Client: The target is a glutathione S-transferase family protein from Gammaproteobacteria.

Target sequence: MKLFTFPPAPNPLRVSYFLKYKGLEIETEIIDLKEKQQFNDEYLAINPNATVPALLLDDNTLLTDSIAICTYLERKHPEKPLFGQNDEEYAHVIGWCHKLYVEGFSAVAEVLRNGSEFFADRALPGLTPIKQLPALVERGQTRIGVFWTMLDNHLSAREFVAASSFSQADIDAYAICQFASWVKASIPPECENLRRWYQQVAAILD

Starting minibinder sequence: SERARQKAELSELLDEIMAEIRKGTPKEFAFIRLYNELMALFNSQNPDDDYDAEIAELKARLAELRR

Computed backbone of the complex, before any changes:
Amino acid sequence: MKLFTFPPAPNPLRVSYFLKYKGLEIETEIIDLKEKQQFNDEYLAINPNATVPALLLDDNTLLTDSIAICTYLERKHPEKPLFGQNDEEYAHVIGWCHKLYVEGFSAVAEVLRNGSEFFADRALPGLTPIKQLPALVERGQTRIGVFWTMLDNHLSAREFVAASSFSQADIDAYAICQFASWVKASIPPECENLRRWYQQVAAILD
Amino acid sequence: SERARQKAELSELLDEIMAEIRKGTPKEFAFIRLYNELMALFNSQNPDDDYDAEIAELKARLAELRR
């Protein structure tokens, strides 16, 4: 199998931290998004969606979503589990990864893709030109603030985001914090629970 | 212009950091974090911001990581 990725980008980073935590190595090819290599004919022949991450299996099945890649690899490598210890925790991890995508990743992406000239006509991923809406920069900044407060409150009585132990939901939330730096957003000083959690996750992953 | 010069310098630094990430050393994720901090400056739309001090600091951190 082969992973197509761009390690600094937010969705690839979710897979990269999964692999690091598991101690797994997979054949990897970097698709440089700064150089727009996702639109090269060679890559489009493999992934016509022009997205990363993408995992090409030996039978030519293509997995194009970070959560699909991570859950696929979790089933093949169940040691050091990242999707909980039982069915209820699995459901909580999946549910939180979805919530984090909608409320965290999407919020940061709204600021970035509508505010940066690099993303002119690329306000959403893919091949279809999508015009930027500058008003969404302000809304995205509001959404990021709401996200910080929500996650800080959630962590006031919890060590980890979704389960009793470290999980993919913690990886995803950590990746959102790094993605936020692309738009000069960082965890507010008053979000003490989120800042404590961030240091704990950094110690686990670094 | 000053902003064009800064963007060219940032692009070169981002390419240097990507070269380090491609090596897959134990420092890979430290280079990823540095890349993400530079992306803030690369994507800035504020023409009045002076990023020369931030660029110099990030250059120093890159040099430190490479040792």
């Amino acid at each position: 199998m082969k992973l197509f990725t761009f390690p600094p980008a937010p969705n690839p980073l979710r897979v990269s931290y999964f692999l690091k935590y598991k101690g797994l190595e997979i054949e990897t090819e970097i698709i440089d998004l700064k150089e727009k290599q996702q639109f090269n004919d060679e890559y489009l022949a493999i992934n016509p969606n022009a997205t990363v991450p993408a995992l090409l299996l030996d039978d030519n099945t293509l997995l194009t979503d970070s959560i699909a890649i991570c859950t696929y690899l979790e089933r093949k490598h169940p040691e050091k589990p990242l999707f909980g210890q039982n069915d209820e925790e699995y459901a909580h991890v999946i549910g939180w990864c979805h919530k984090l995508y909608v409320e965290g990743f999407s919020a940061v992406a709204e600021v970035l893709r509508n505010g940066s000239e690099f993303f002119a006509d690329r306000a959403l991923p893919g091949l279809t030109p999508i015009k930027q809406l500058p008003a969404l920069v302000e809304r995205g900044q509001t959404r990021i603030g709401v996200f910080w407060t929500m996650l800080d409150n959630h962590l006031s009585a919890r060590e980890f985001v979704a389960a009793s132990s470290f999980s993919q939901a913690d990886i995803d939330a950590y990746a959102i914090c790094q993605f936020a730096s692309w738009v000069k957003a960082s965890i507010p000083p008053e979000c003490e629970n989120l800042r404590r959690w961030y240091q704990q996750v950094a110690a686990i992953l670094d | 212009s000053e902003r064009a010069r800064q963007k060219a310098e940032l692009s070169e630094l981002l390419d240097e950091i990507m070269a380090e990430i491609r090596k897959g050393t134990p420092k890979e994720f430290a280079f990823i974090r540095l890349y993400n901090e530079l992306m803030a400056l690369f994507n800035s739309q504020n023409p009045d911001d002076d990023y020369d001090a931030e660029i110099a600091e990030l250059k120093a951190r890159l040099a430190e990581l490479r040792r």

Consultant: All structures and effects on binding here are computed predictions, not measurements.

Client: With the starting binder as the baseline, what does p.Ile21Val do?

Consultant: Its predicted effect is neutral, so the baseline stays. Ile21, in the binder's first helix, rests against target Pro7, and valine does the same. The shorter branched side chain appears sufficient for this nonpolar contact.

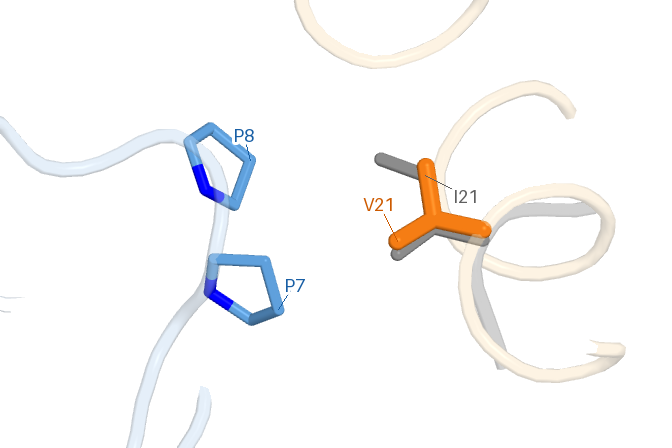
The p.Ile21Val edit beside target Pro7 and Pro8, with the old side chain in gray, the new one in orange and target residues in blue. Dashes in these pictures mark polar contacts in a single prediction; some don't hold up in repeat predictions, and the text doesn't count them.

Client: What about p.Asn36Met together with p.Tyr51Glu?

Consultant: The pair is predicted to be neutral and is not kept. In the binder's second helix, Asn36 hydrogen-bonds to target Trp182. Methionine gives up that bond but lies against target Pro8, Leu13, Gln178 and Trp182, which may compensate. In the third helix, Glu51 loses tyrosine's faint contact with target Lys184, and binder Asp49 loses its salt bridge to that lysine.

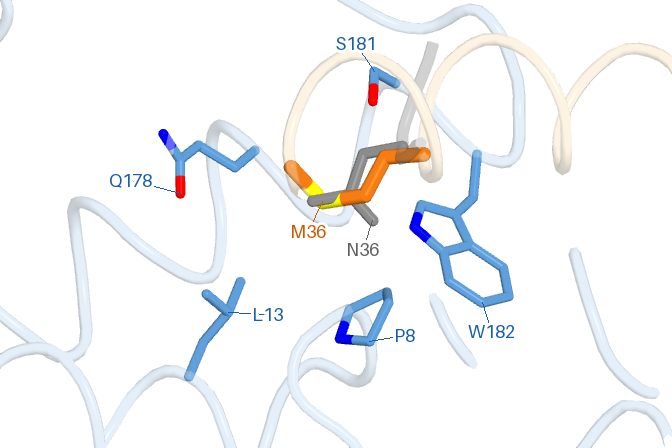
The p.Asn36Met edit with target Pro8, Leu13, Gln178 and Trp182.

Client: And p.Tyr51Arg alone?

Consultant: Again the prediction is neutral, and the baseline holds. Tyrosine only grazes target Lys184, and arginine finds no lasting partner. New contacts appear elsewhere, including a salt bridge from binder Glu54 to target Lys184, without evident benefit. Position 51 seems to contribute little.

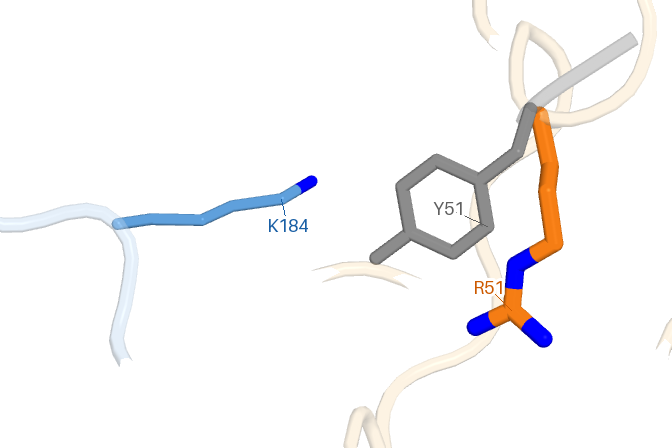
The p.Tyr51Arg edit with target Lys184.

Client: How does a candidate with p.Phe29Ile and p.Phe42His fare?

Consultant: The predicted effect is strongly negative. Both edits are in the second helix, where Phe29 lies across target Leu13, Ser16, Tyr17 and Lys20. Isoleucine reaches only Tyr17 and Lys20, while His42 loses a light touch on target Phe118. Removing the broad ring at 29 is a plausible cause, though the edits are not separated.

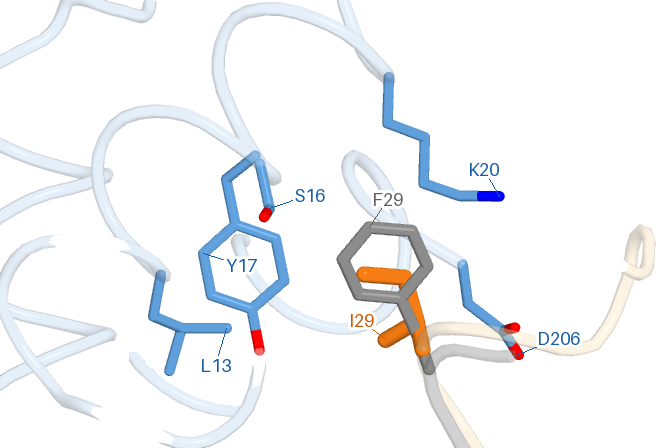
The p.Phe29Ile edit with target Leu13, Ser16, Tyr17 and Lys20.

Client: What happens with p.Ser11Val and p.Phe29Asp?

Consultant: This candidate has a negative predicted effect. Valine cannot make the hydrogen bond from Ser11, in the first helix, to target Lys34. Asp29 merely brushes target Tyr17, and a short, charged side chain probably suits the ring's site poorly. Binder Ile21 and Ile32 also leave target Pro7, and binder Arg33 loses its salt bridge to target Asp206. Either edit could contribute.

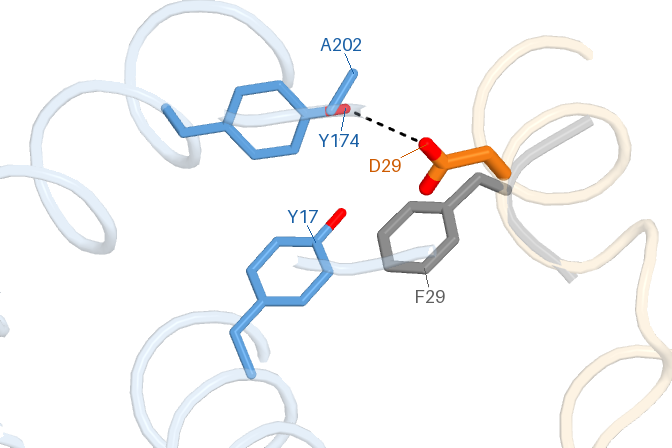
The p.Phe29Asp edit with target Tyr17, Tyr174 and Ala202, the old binder superimposed on the new pose.

Client: What about p.Arg22Gln with p.Gln45Asp?

Consultant: Together their predicted effect is negative. Gln22, in the first helix, retains arginine's contact with target Ile30, but binder Met18 loses its own. In a binder loop, Gln45 skims target Gly115, Ser116 and Glu117, and aspartate puts a negative charge near that glutamate. Repulsion may play a part, as may the loss of arginine.

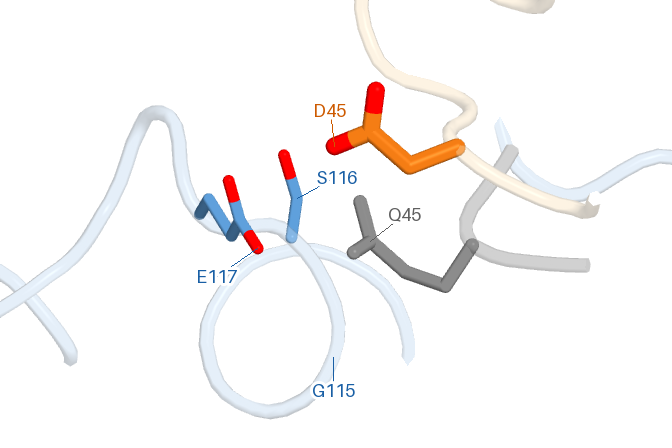
The p.Gln45Asp edit with target Gly115, Ser116 and Glu117.

Client: And p.Ile32Leu with p.Leu41Arg?

Consultant: The predicted effect is negative, and large. In the second helix, Ile32 sits against target Pro7, and leucine reaches Pro8 as well. Arg41 loses leucine's marginal contact with target Lys184, and binder Ala40 also leaves that lysine. These modest changes do not explain so large a drop or show which edit causes it.

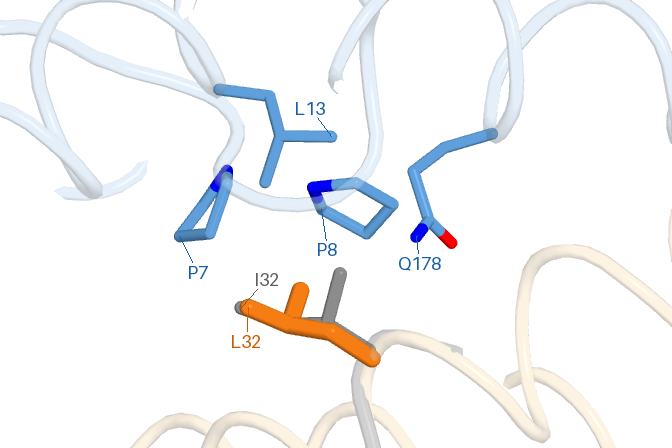
The p.Ile32Leu edit with target Pro7, Pro8, Leu13 and Gln178.

Client: What does p.Met39Phe do?

Consultant: It comes out neutral in the prediction and is not carried forward. Met39, in the second helix, leans on target Trp182. Phenylalanine keeps that contact and adds target Lys34 and Phe118, while binder Ala40 loses target Lys184. There seems to be room for a ring, but touching more residues brings no clear gain.

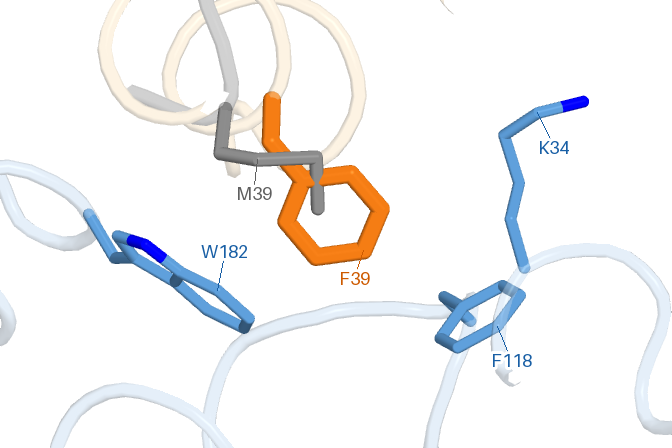
The p.Met39Phe edit with target Lys34, Phe118 and Trp182.

Client: And next door, p.Ala40Tyr?

Consultant: That predicted effect is neutral too. Alanine contacts target Lys184, and tyrosine extends to target Trp182 as well. However, the salt bridge from binder Asp49 to Lys184 disappears, so gain and loss may cancel. The starting binder remains the baseline.

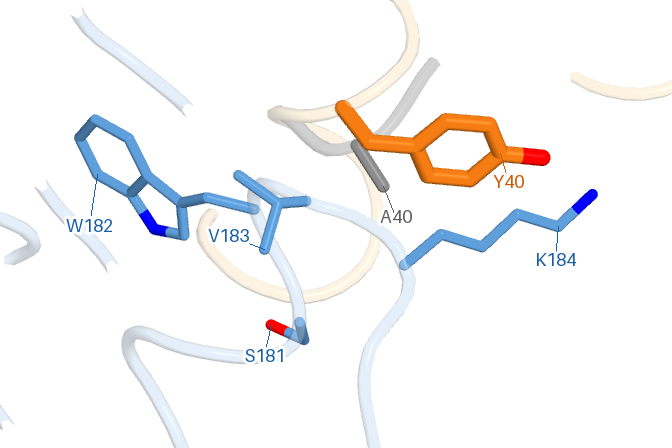
The p.Ala40Tyr edit with target Ser181, Trp182, Val183 and Lys184.

Client: How about p.Leu14Met with p.Ile32Val?

Consultant: The prediction is neutral, and neither is kept. Met14, in the first helix, lies along target Lys34 as leucine does, and Val32 preserves the contact with target Pro7. Both stay nonpolar, and valine shares isoleucine's branching next to the backbone, which may help it fit.

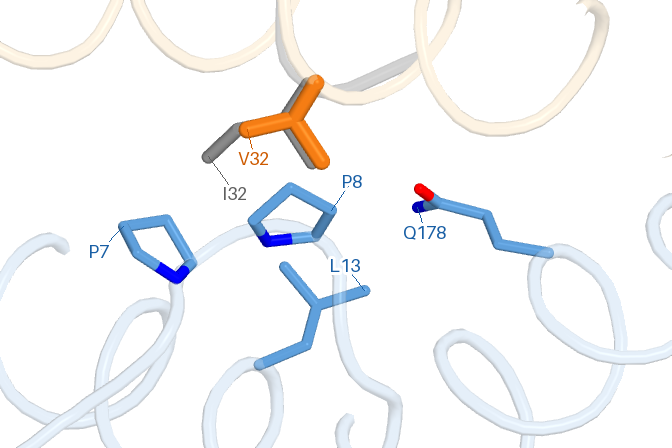
The p.Ile32Val edit with target Pro7, Pro8, Leu13 and Gln178.

Client: What does p.Arg33Asn do?

Consultant: It has a negative predicted effect. Arg33, in the second helix, forms a salt bridge with target Asp206, whereas the shorter, uncharged asparagine hydrogen-bonds to target Gln178. That bond apparently does not make up for the long, positive side chain.

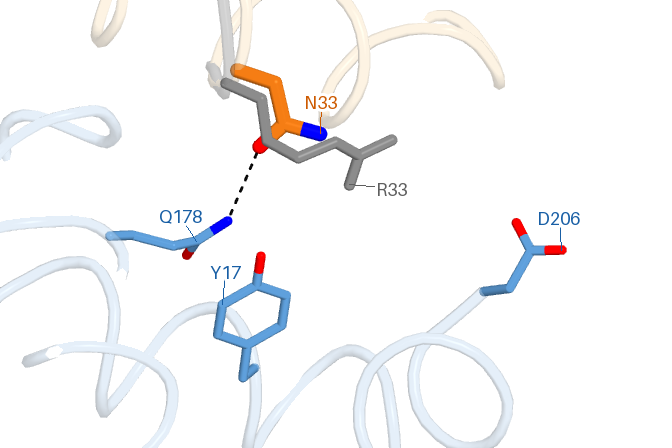
The p.Arg33Asn edit with target Tyr17, Gln178 and Asp206.

Client: And p.Asp15Glu combined with p.Arg33Glu?

Consultant: For this pair the predicted effect is negative. Asp15, in the first helix, forms a salt bridge with target Lys34 despite the nearby target acids Asp32 and Glu35. Glu15 loses the bridge and remains near Glu35. Glu33 forfeits the pairing with target Asp206 and only grazes Gln178. Binder Phe42 gains contact with target Lys34, but the lost charge pairs probably matter more, in unknown shares.

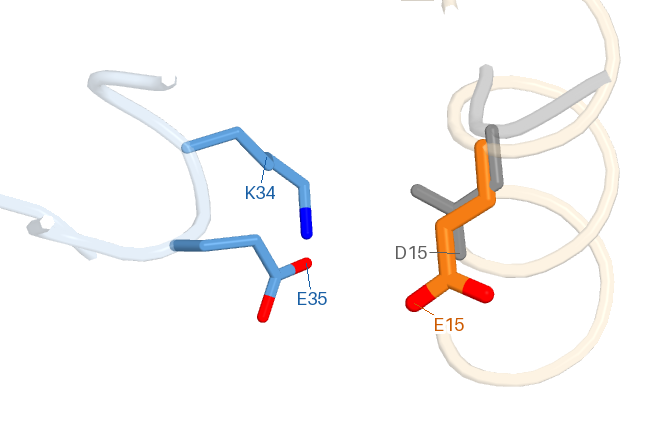
The p.Asp15Glu edit with target Lys34 and Glu35.

Client: What about p.Asn43Arg with p.Tyr51Val?

Consultant: The candidate's predicted effect is negative. Asn43, in the second helix, nestles against target Leu112 and Ser116 and hydrogen-bonds to the serine. Arginine moves to target Phe118 and Phe119 instead. Val51 has no stable target contact, but the same holds for glutamate and arginine there in neutral candidates. That suggests position 43 is responsible, without proving it.

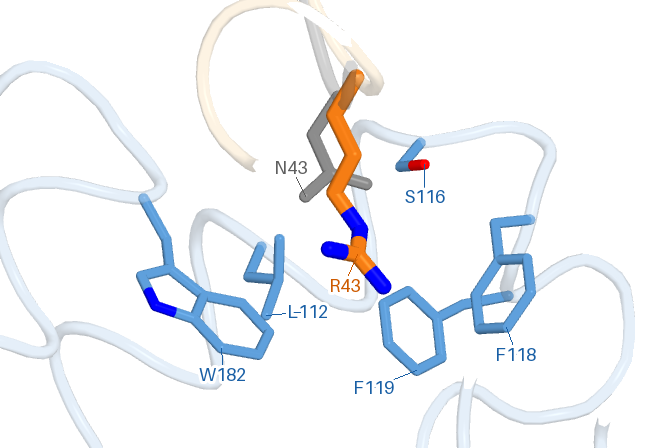
The p.Asn43Arg edit with target Leu112, Ser116, Phe118 and Phe119.

Client: How does p.Ala53Glu fare?

Consultant: Its predicted effect is neutral, leaving the baseline unchanged. Neither alanine nor glutamate at this third-helix position keeps contact with the target, so the added charge presumably has little influence on the interface.

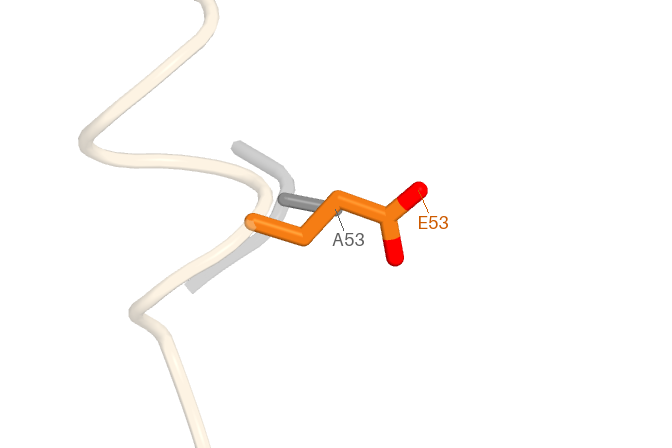
The p.Ala53Glu edit, with no target residue near enough to show.

Client: And p.Ile32Trp?

Consultant: A strongly negative effect is predicted. Tryptophan adds target Pro8 to isoleucine's contact with Pro7, but binder Met18 loses Pro8, binder Ile21 loses Pro7, and binder Ala40 loses target Lys184. The bulky ring probably acts as a wedge, holding other side chains away from the target.

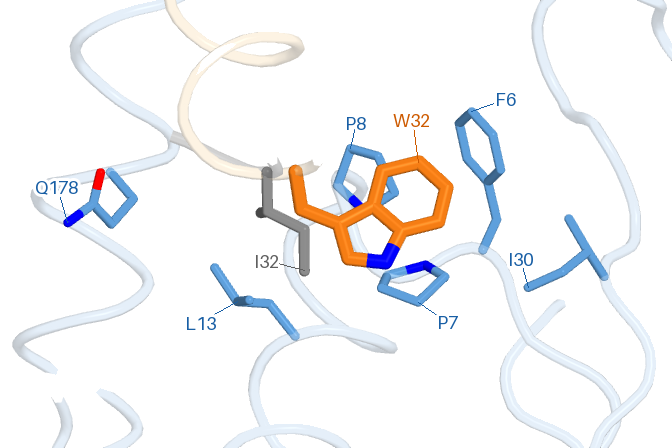
The p.Ile32Trp edit with target Phe6, Pro7, Pro8 and Leu13.

Client: What does p.Arg22His do?

Consultant: The predicted effect is negative. Histidine still meets target Ile30, and binder Ile32 and Arg33 gain contacts with target Leu13 and Gln178, respectively, so the contacts offer no clear explanation. Arginine's length or charge may matter, which would also fit the candidate carrying Gln22.

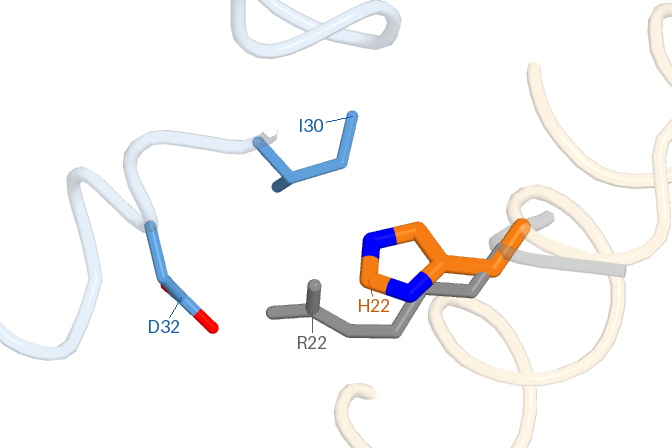
The p.Arg22His edit with target Ile30 and Asp32.

Client: What about p.Ala40Gly?

Consultant: The predicted effect is positive, and this candidate becomes the baseline. Where alanine presses on target Lys184, glycine only skims target Ser181, Trp182 and Lys184. Binder Asn36 gains a hydrogen bond to target Gln178, and binder Glu54 a salt bridge to Lys184. Glycine usually costs helix stability, but removing the side chain may let the helix settle in a way that alanine and tyrosine do not. Each new bond also appears in a candidate that does not improve, so neither is a full explanation.

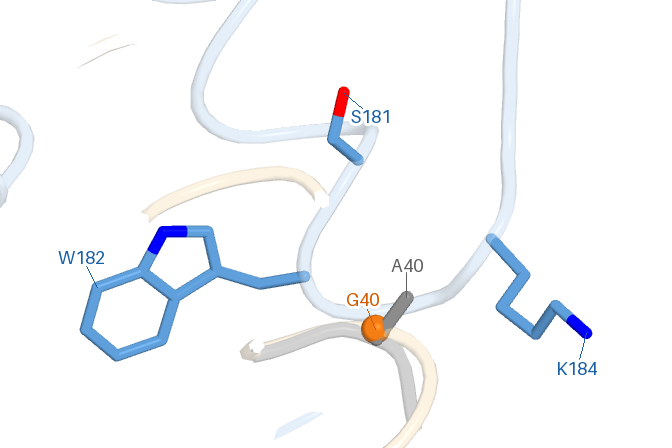
The p.Ala40Gly edit with target Ser181, Trp182 and Lys184.

Client: On that baseline, what do p.Leu10Val and p.Glu37Leu do?

Consultant: Their joint predicted effect is positive, and both are kept. Position 10, in the first helix, has no lasting target contact with either side chain. Position 37, in the second, just brushes target Ser181 before and after. Elsewhere, binder Phe42 settles against target Phe118, and binder Asp49 against target Lys184. The benefit may be indirect, perhaps through how the helices sit together, and cannot be assigned to either edit.

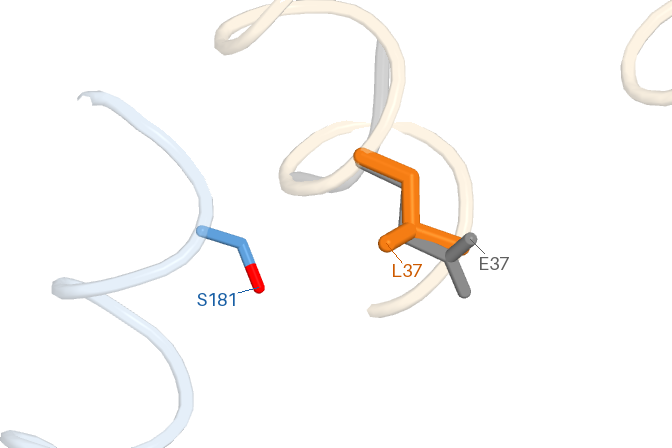
The p.Glu37Leu edit with target Ser181.

Client: Which candidate is best overall?

Consultant: The one carrying p.Leu10Val, p.Glu37Leu and p.Ala40Gly. Relative to the start, its predicted effect is strongly positive, and its interface is modelled with confidence.

Its sequence: SERARQKAEVSELLDEIMAEIRKGTPKEFAFIRLYNLLMGLFNSQNPDDDYDAEIAELKARLAELRR

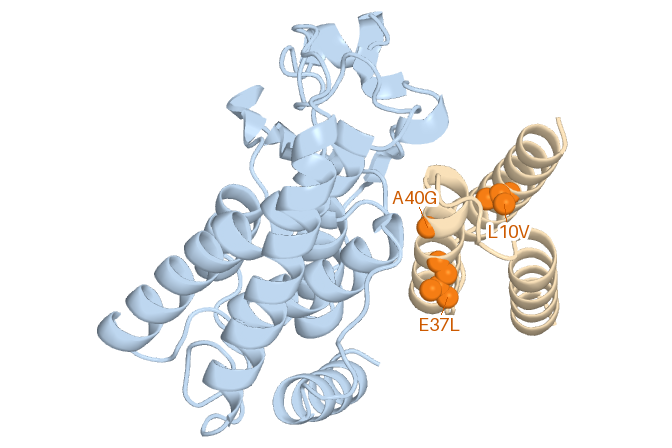
The whole final complex, with the target in pale blue, the binder in pale orange and the side chains changed by p.Leu10Val, p.Glu37Leu and p.Ala40Gly as orange spheres.

Client: So what does this target want from a binder?

Consultant: The predictions favor a closely fitted nonpolar center, with binder Met18, Ile21, Ile32 and Tyr35 covering the target loop of Phe6, Pro7 and Pro8. Isoleucine or valine suits binder positions 21 and 32. Alongside, the ring of binder Phe29 spans the target helix around Tyr17, while binder Asn36 and Met39 meet target Trp182, with methionine tolerated at 36 and phenylalanine at 39.

Around that center, they favor matched polar partners: binder Ser11 and Asp15 for target Lys34, binder Asn43 for target Ser116, and binder Asp49 and Glu54 for target Lys184. Arginine is preferred at binder positions 22 and 33, although in the best candidate Arg33 hydrogen-bonds to target Ser181 instead of pairing with Asp206. Binder Gly40 is favored, as are Val10 and Leu37 together, despite little direct contact.

The predictions argue against a bulky ring at binder position 32 and against replacing either arginine. With less certainty, because those edits come in pairs, they also disfavor losing the ring at 29, leucine at 32, arginine at 43, and an acid at 45 beside target Glu117.